The starting design is a 120-residue nanobody that sits against a mostly helical face of its target, a plasmid stabilization protein, using its framework as well as its CDR loops.

Target sequence: MTYELTWSRQAKRAITHDLPEAVAAACLEFVLGPLRDNPHRVGKALRPPLDGLHSARRGEFRVVYAIDDGRVRIHLIDIRHRRDAYRSR

Starting design: QLQLVESGGGLVQPGGSLRLSCEASGFLISLNSMAWYRQAPGKQRELVAFITSAGNIFYADSVKGRFTISRDNAKNTVYLQMNSLRPEDTAIYYCAKVERTGYGDPKVYWGKGTPVTVSS

Every structure here is modeled and every binding outcome is predicted from the modeled interface, with nothing measured. Numbering runs sequentially along each chain rather than by an antibody scheme.

In the binder's CDR2, F50, T52, N56 and F58 lie across a patch that includes target W7, I15, L28 and L32. S33 in CDR1 hydrogen-bonds to target E29, while V98, P106 and V108 in CDR3 cover target E21, A22 and A25. From the framework, Y37 and W110 meet target E21, and D61 forms a salt bridge with target K12. This design is the initial baseline, the best design so far against which a variant is compared.

The first variant is R100→A, which truncates a CDR3 arginine that only grazes target E29. With this mutation, binding would probably be severely compromised. The model finds no reliable pose, and so light a contact does not explain the loss.

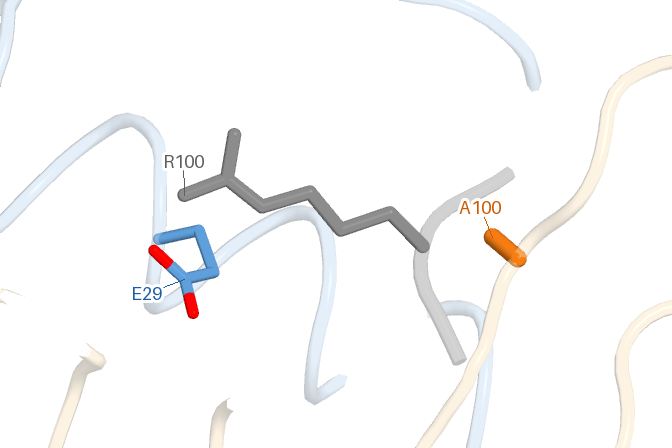
R100→A near target E29, laid onto the baseline pose, with the old side chain gray, the new one orange and target residues blue. The close-ups each come from a single predicted structure, whose polar contacts are dashed; a bond that most other predictions lack is treated as absent in the text.

F50→H changes the CDR2 ring that rests on target A25 and L28. Predicted binding deteriorates sharply versus the baseline. No dependable placement emerges, perhaps because the smaller, more polar histidine suits this hydrophobic patch poorly.

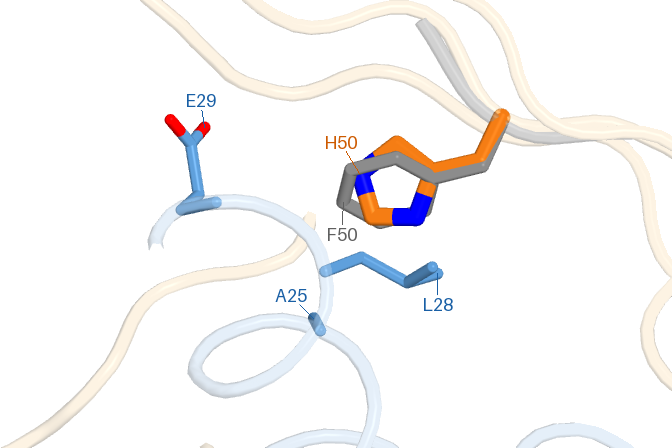
F50→H on the baseline pose, with target A25, L28 and E29.

N56→L and F58→P come together in CDR2. N56 touches target L32 and hydrogen-bonds to its backbone, while F58 nestles among target W7, K12, I15, T16 and L28. For predicted binding, the pair is highly detrimental. The pose becomes uncertain. Leucine cannot make the side-chain hydrogen bond, and proline removes the aromatic ring and may distort the strand, but these effects cannot be separated.

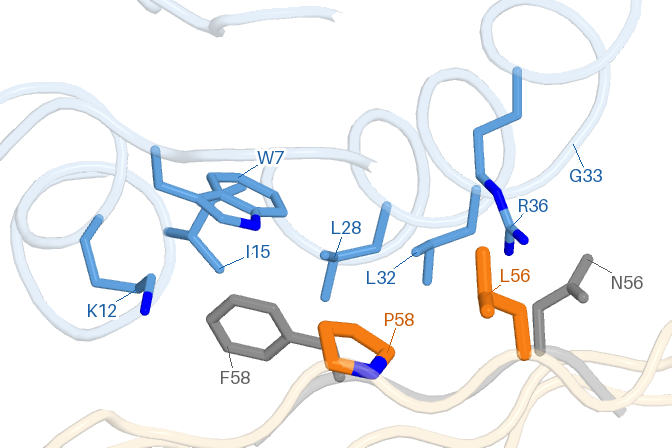
N56→L and F58→P on the baseline pose, with target residues including W7, I15, L28 and L32.

D105→Y replaces a CDR3 aspartate that has no consistent target contact. With it, the nanobody likely ranks above the baseline as a binder, and the mutation is carried forward. Y105 only brushes target E60, and binder N56 stops packing against target L32. Removing a negative charge near that glutamate may matter more than the new contact.

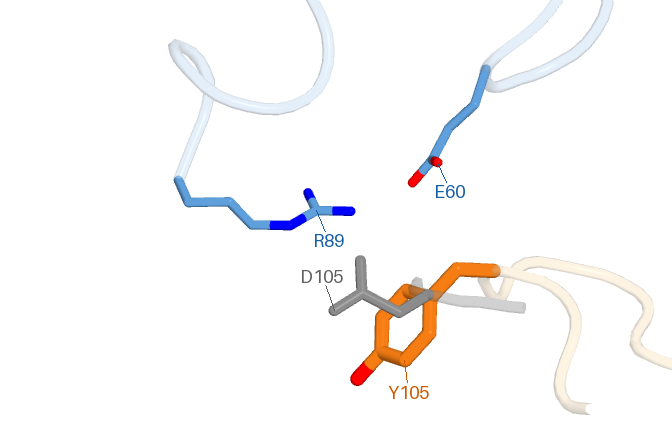
D105→Y with target E60 and R89, the earlier binder laid onto the new pose.

K107→W alters a CDR3 lysine that skims target A22. Given this mutation, the variant is expected to fall short of the baseline in binding. Tryptophan meets that alanine just as lightly, so the contacts leave the drop unexplained.

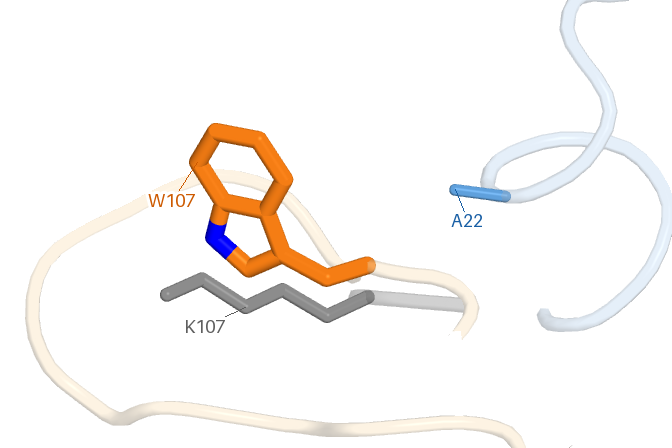
K107→W beside target A22.

T52→M lengthens a CDR2 side chain that lies against target L32. If it were made, binding would probably be about the same. Methionine also reaches target E29, apparently to little benefit, and the baseline keeps T52.

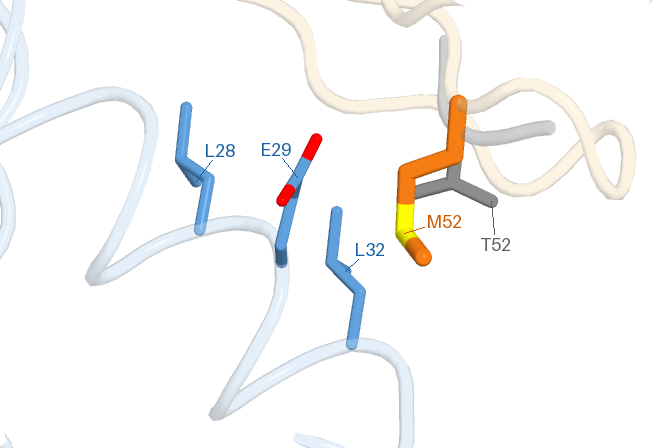
T52→M with target L28, E29 and L32.

V98→K and V108→I are paired in CDR3, where V98 touches target A25 and V108 touches target E21 and A22. Predicted binding improves over the baseline, and both are kept. K98 stretches along target A25, A26 and E29 and forms a salt bridge with that glutamate, while I108 retains the valine's partners. The charge pair is a plausible reason, though neither mutation is tested alone.

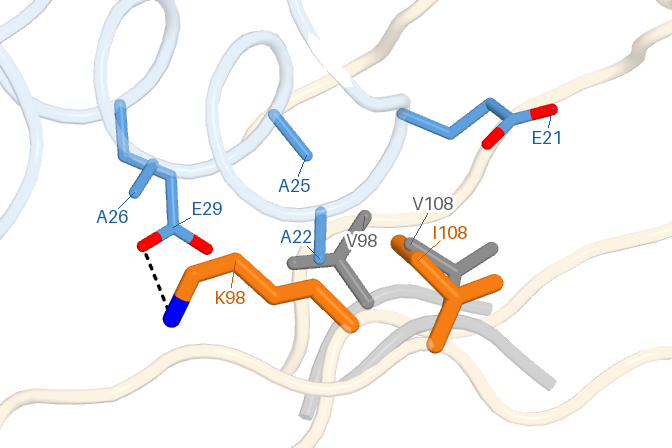
V98→K and V108→I with target E21, A22, A25, A26 and E29.

F58→M and K107→L change the ring seated by target W7, I15 and L28 and the lysine at the edge of target A22. For binding, the combination is predicted to be very harmful. The model cannot place the binder confidently. Flexible methionine may fill the ring's site poorly, although the leucine could share responsibility.

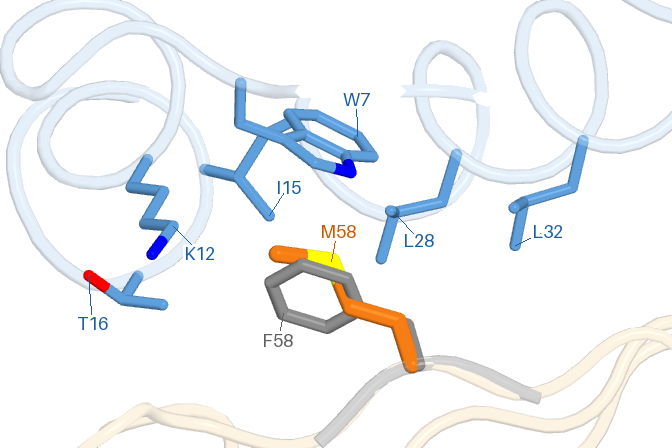
F58→M with target W7, K12, I15, T16, L28 and L32.

P106→A replaces a CDR3 proline lying on target A22 and A26. With it, the binder likely ranks alongside the baseline, which stays unchanged. A106 touches only target A22, and binder Q44 loses a hydrogen bond to the backbone of target H17, suggesting that the lost contacts contribute little.

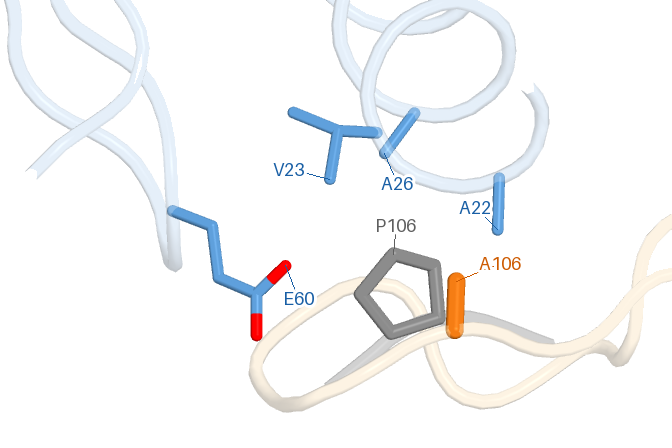
P106→A with target A22, V23, A26 and E60.

G104→A adds a methyl group at a CDR3 position with no stable target contact. The variant is expected to surpass the baseline in binding, and it takes the baseline's place. A104 merely grazes target G59, but its neighbor Y103 gains packing against target A26, E29 and F30. Alanine may restrict the loop to a shape that seats this tyrosine. Binder Q44 again loses its bond to target H17.

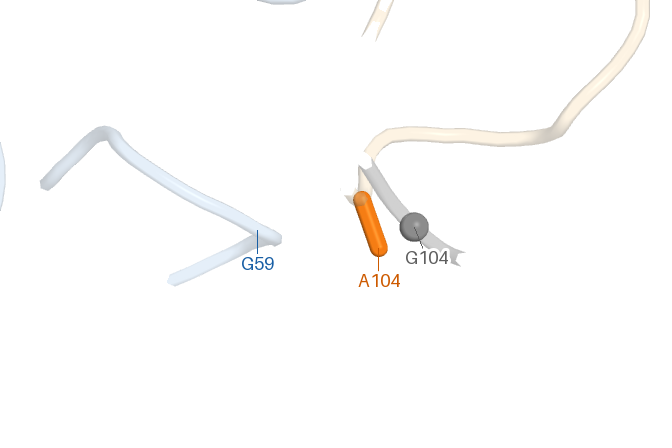
G104→A beside target G59.

Y103→P removes that tyrosine, which now contacts target A26, E29, F30, R58 and F61. If this mutation were made, binding would probably be greatly weakened. The pose shifts, P103 only brushes target P20 and R87, and binder P106 leaves target V23. Losing the ring and constraining the backbone probably both contribute.

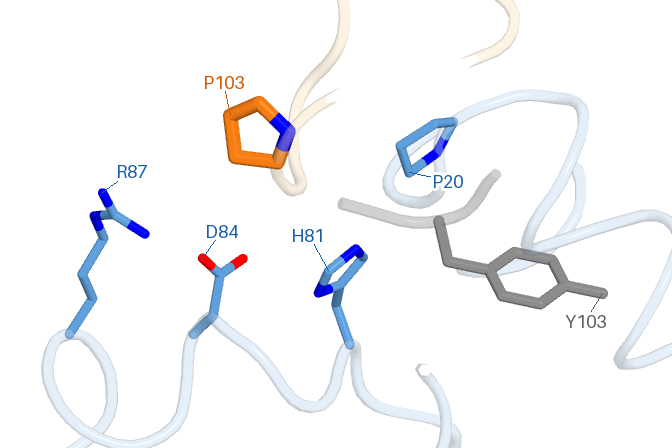
Y103→P with target P20, H81, D84 and R87, the baseline laid onto the new pose.

Y103→I puts a branched aliphatic side chain in place of the same ring beside target F30 and F61. Computed binding deteriorates versus the baseline. I103 makes no lasting contact and binder P106 loses target V23 and A26, although binder D61 gains packing against target K12. Hydrophobicity alone seems insufficient here.

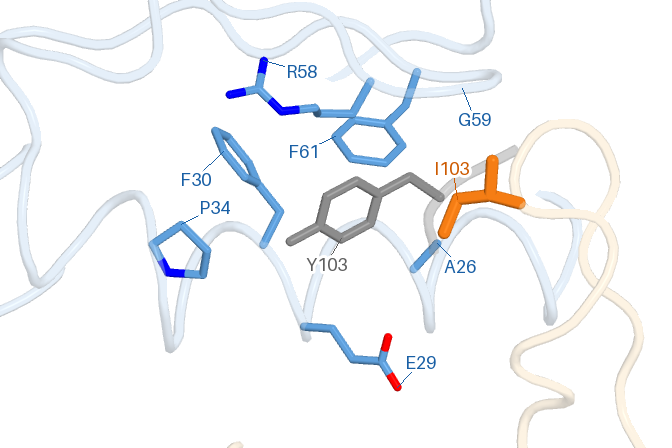
Y103→I with target residues including A26, E29, F30, R58 and F61.

P106→A returns on the current baseline, where the proline touches target A22, V23 and A26. For predicted binding, it is neutral, and it is not adopted. Alanine again keeps only target A22, so the proline ring appears dispensable in both backgrounds.

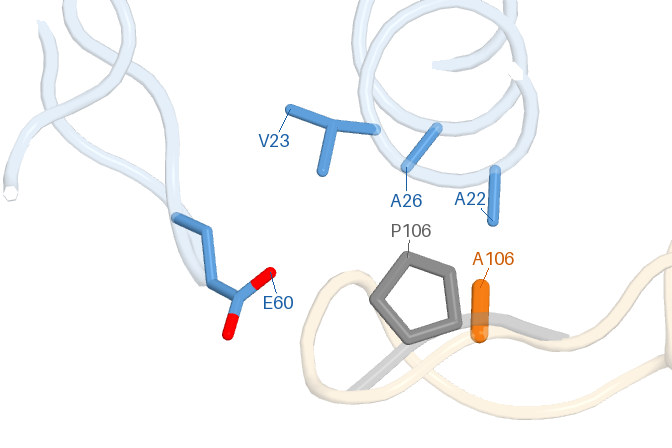
P106→A with target A22, V23, A26 and E60.

F58→V shrinks the side chain lodged among target W7, K12, I15, T16 and L28. With it, the binder likely ranks far below the baseline. No reliable pose remains. This variant isolates position 58, and valine is probably too short to span the patch.

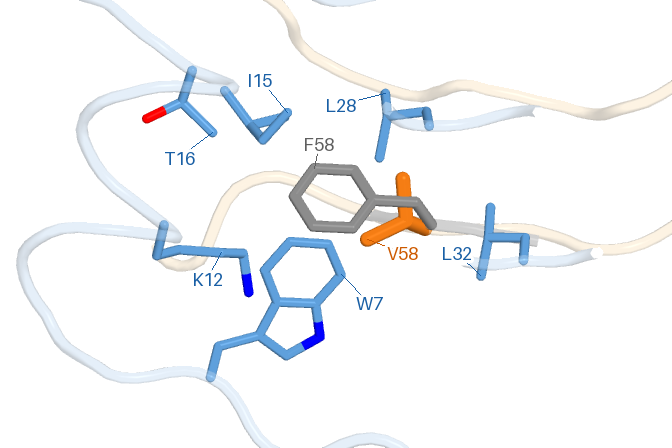
F58→V with target W7, K12, I15, T16, L28 and L32.

F58→D and I108→L alter that same ring and the isoleucine on target E21 and A22. Given both, the variant is expected to fall far short of the baseline in binding. Its placement is uncertain. A short, charged aspartate is likely a poor match for the largely hydrophobic site, and the leucine's own effect is unknown.

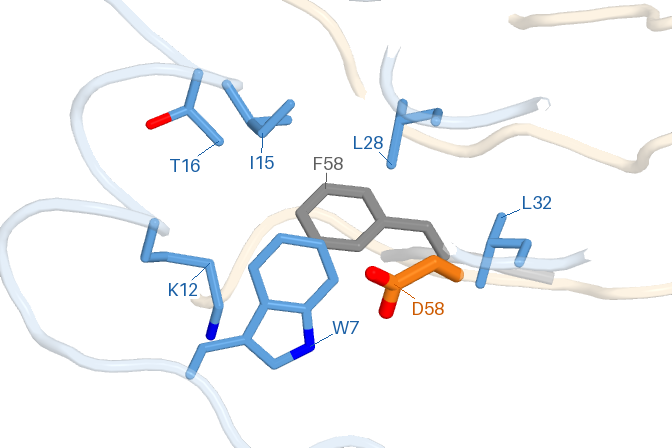
F58→D on the baseline pose, with target W7, K12, I15, T16, L28 and L32.

F50→G deletes the side chain now covering target A25, L28 and E29. If it were made, binding would probably suffer badly. Glycine holds no target contact, though binder N56 regains packing against target L32. Together with the histidine result, this suggests a need for nonpolar bulk.

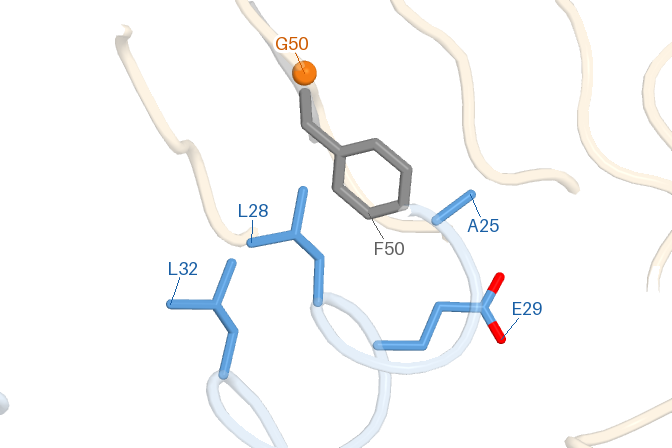
F50→G with target A25, L28, E29 and L32.

Y103→L exchanges the tyrosine on target A26, E29, F30, R58 and F61 for leucine. Predicted binding declines versus the baseline. L103 finds no consistent partner, and binder P106 loses target V23 and A26. Binder Q44 regains its bond to target H17 and binder D61 packs against target K12, without making up the difference. As with isoleucine, the flat aromatic ring seems to be what is missing.

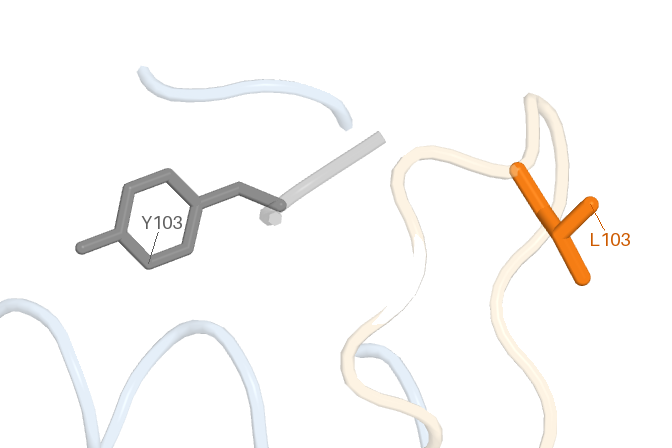
Y103→L, with the baseline laid onto the new pose and no target residue drawn.

The best design of the series carries V98→K, G104→A, D105→Y and V108→I. Its interface is modeled with confidence, and it is predicted to bind far better than the start.

Final design: QLQLVESGGGLVQPGGSLRLSCEASGFLISLNSMAWYRQAPGKQRELVAFITSAGNIFYADSVKGRFTISRDNAKNTVYLQMNSLRPEDTAIYYCAKKERTGYAYPKIYWGKGTPVTVSS

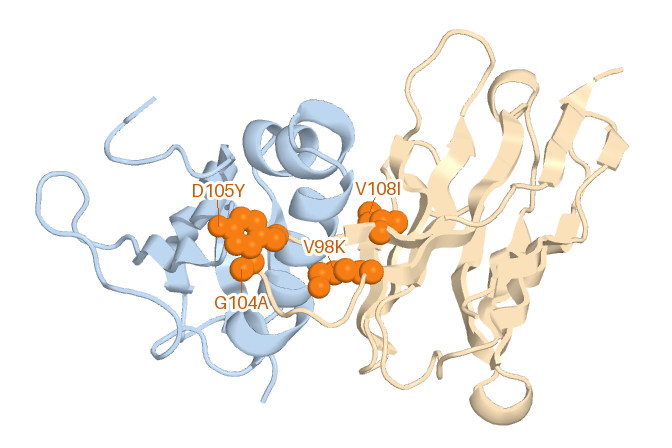
The final complex, with the target pale blue, the binder pale orange and side chains that differ from the start as orange spheres.

Against this target, the predictions favor a binder with aromatic anchors: F58 on target W7, I15 and L28, F50 on target A25 and L28, and Y103 on target F30, R58 and F61. They favor alanine over glycine at binder position 104, probably to support Y103. Charge appears to matter too: K98, introduced together with I108, pairs with target E29, and tyrosine is preferred to aspartate at binder position 105, near target E60.

The binder tolerates methionine at 52 and alanine at 106 without predicted gain. The predictions argue against smaller, aliphatic or charged replacements for the anchors, and against R100→A and K107→W, whose costs the contacts do not explain.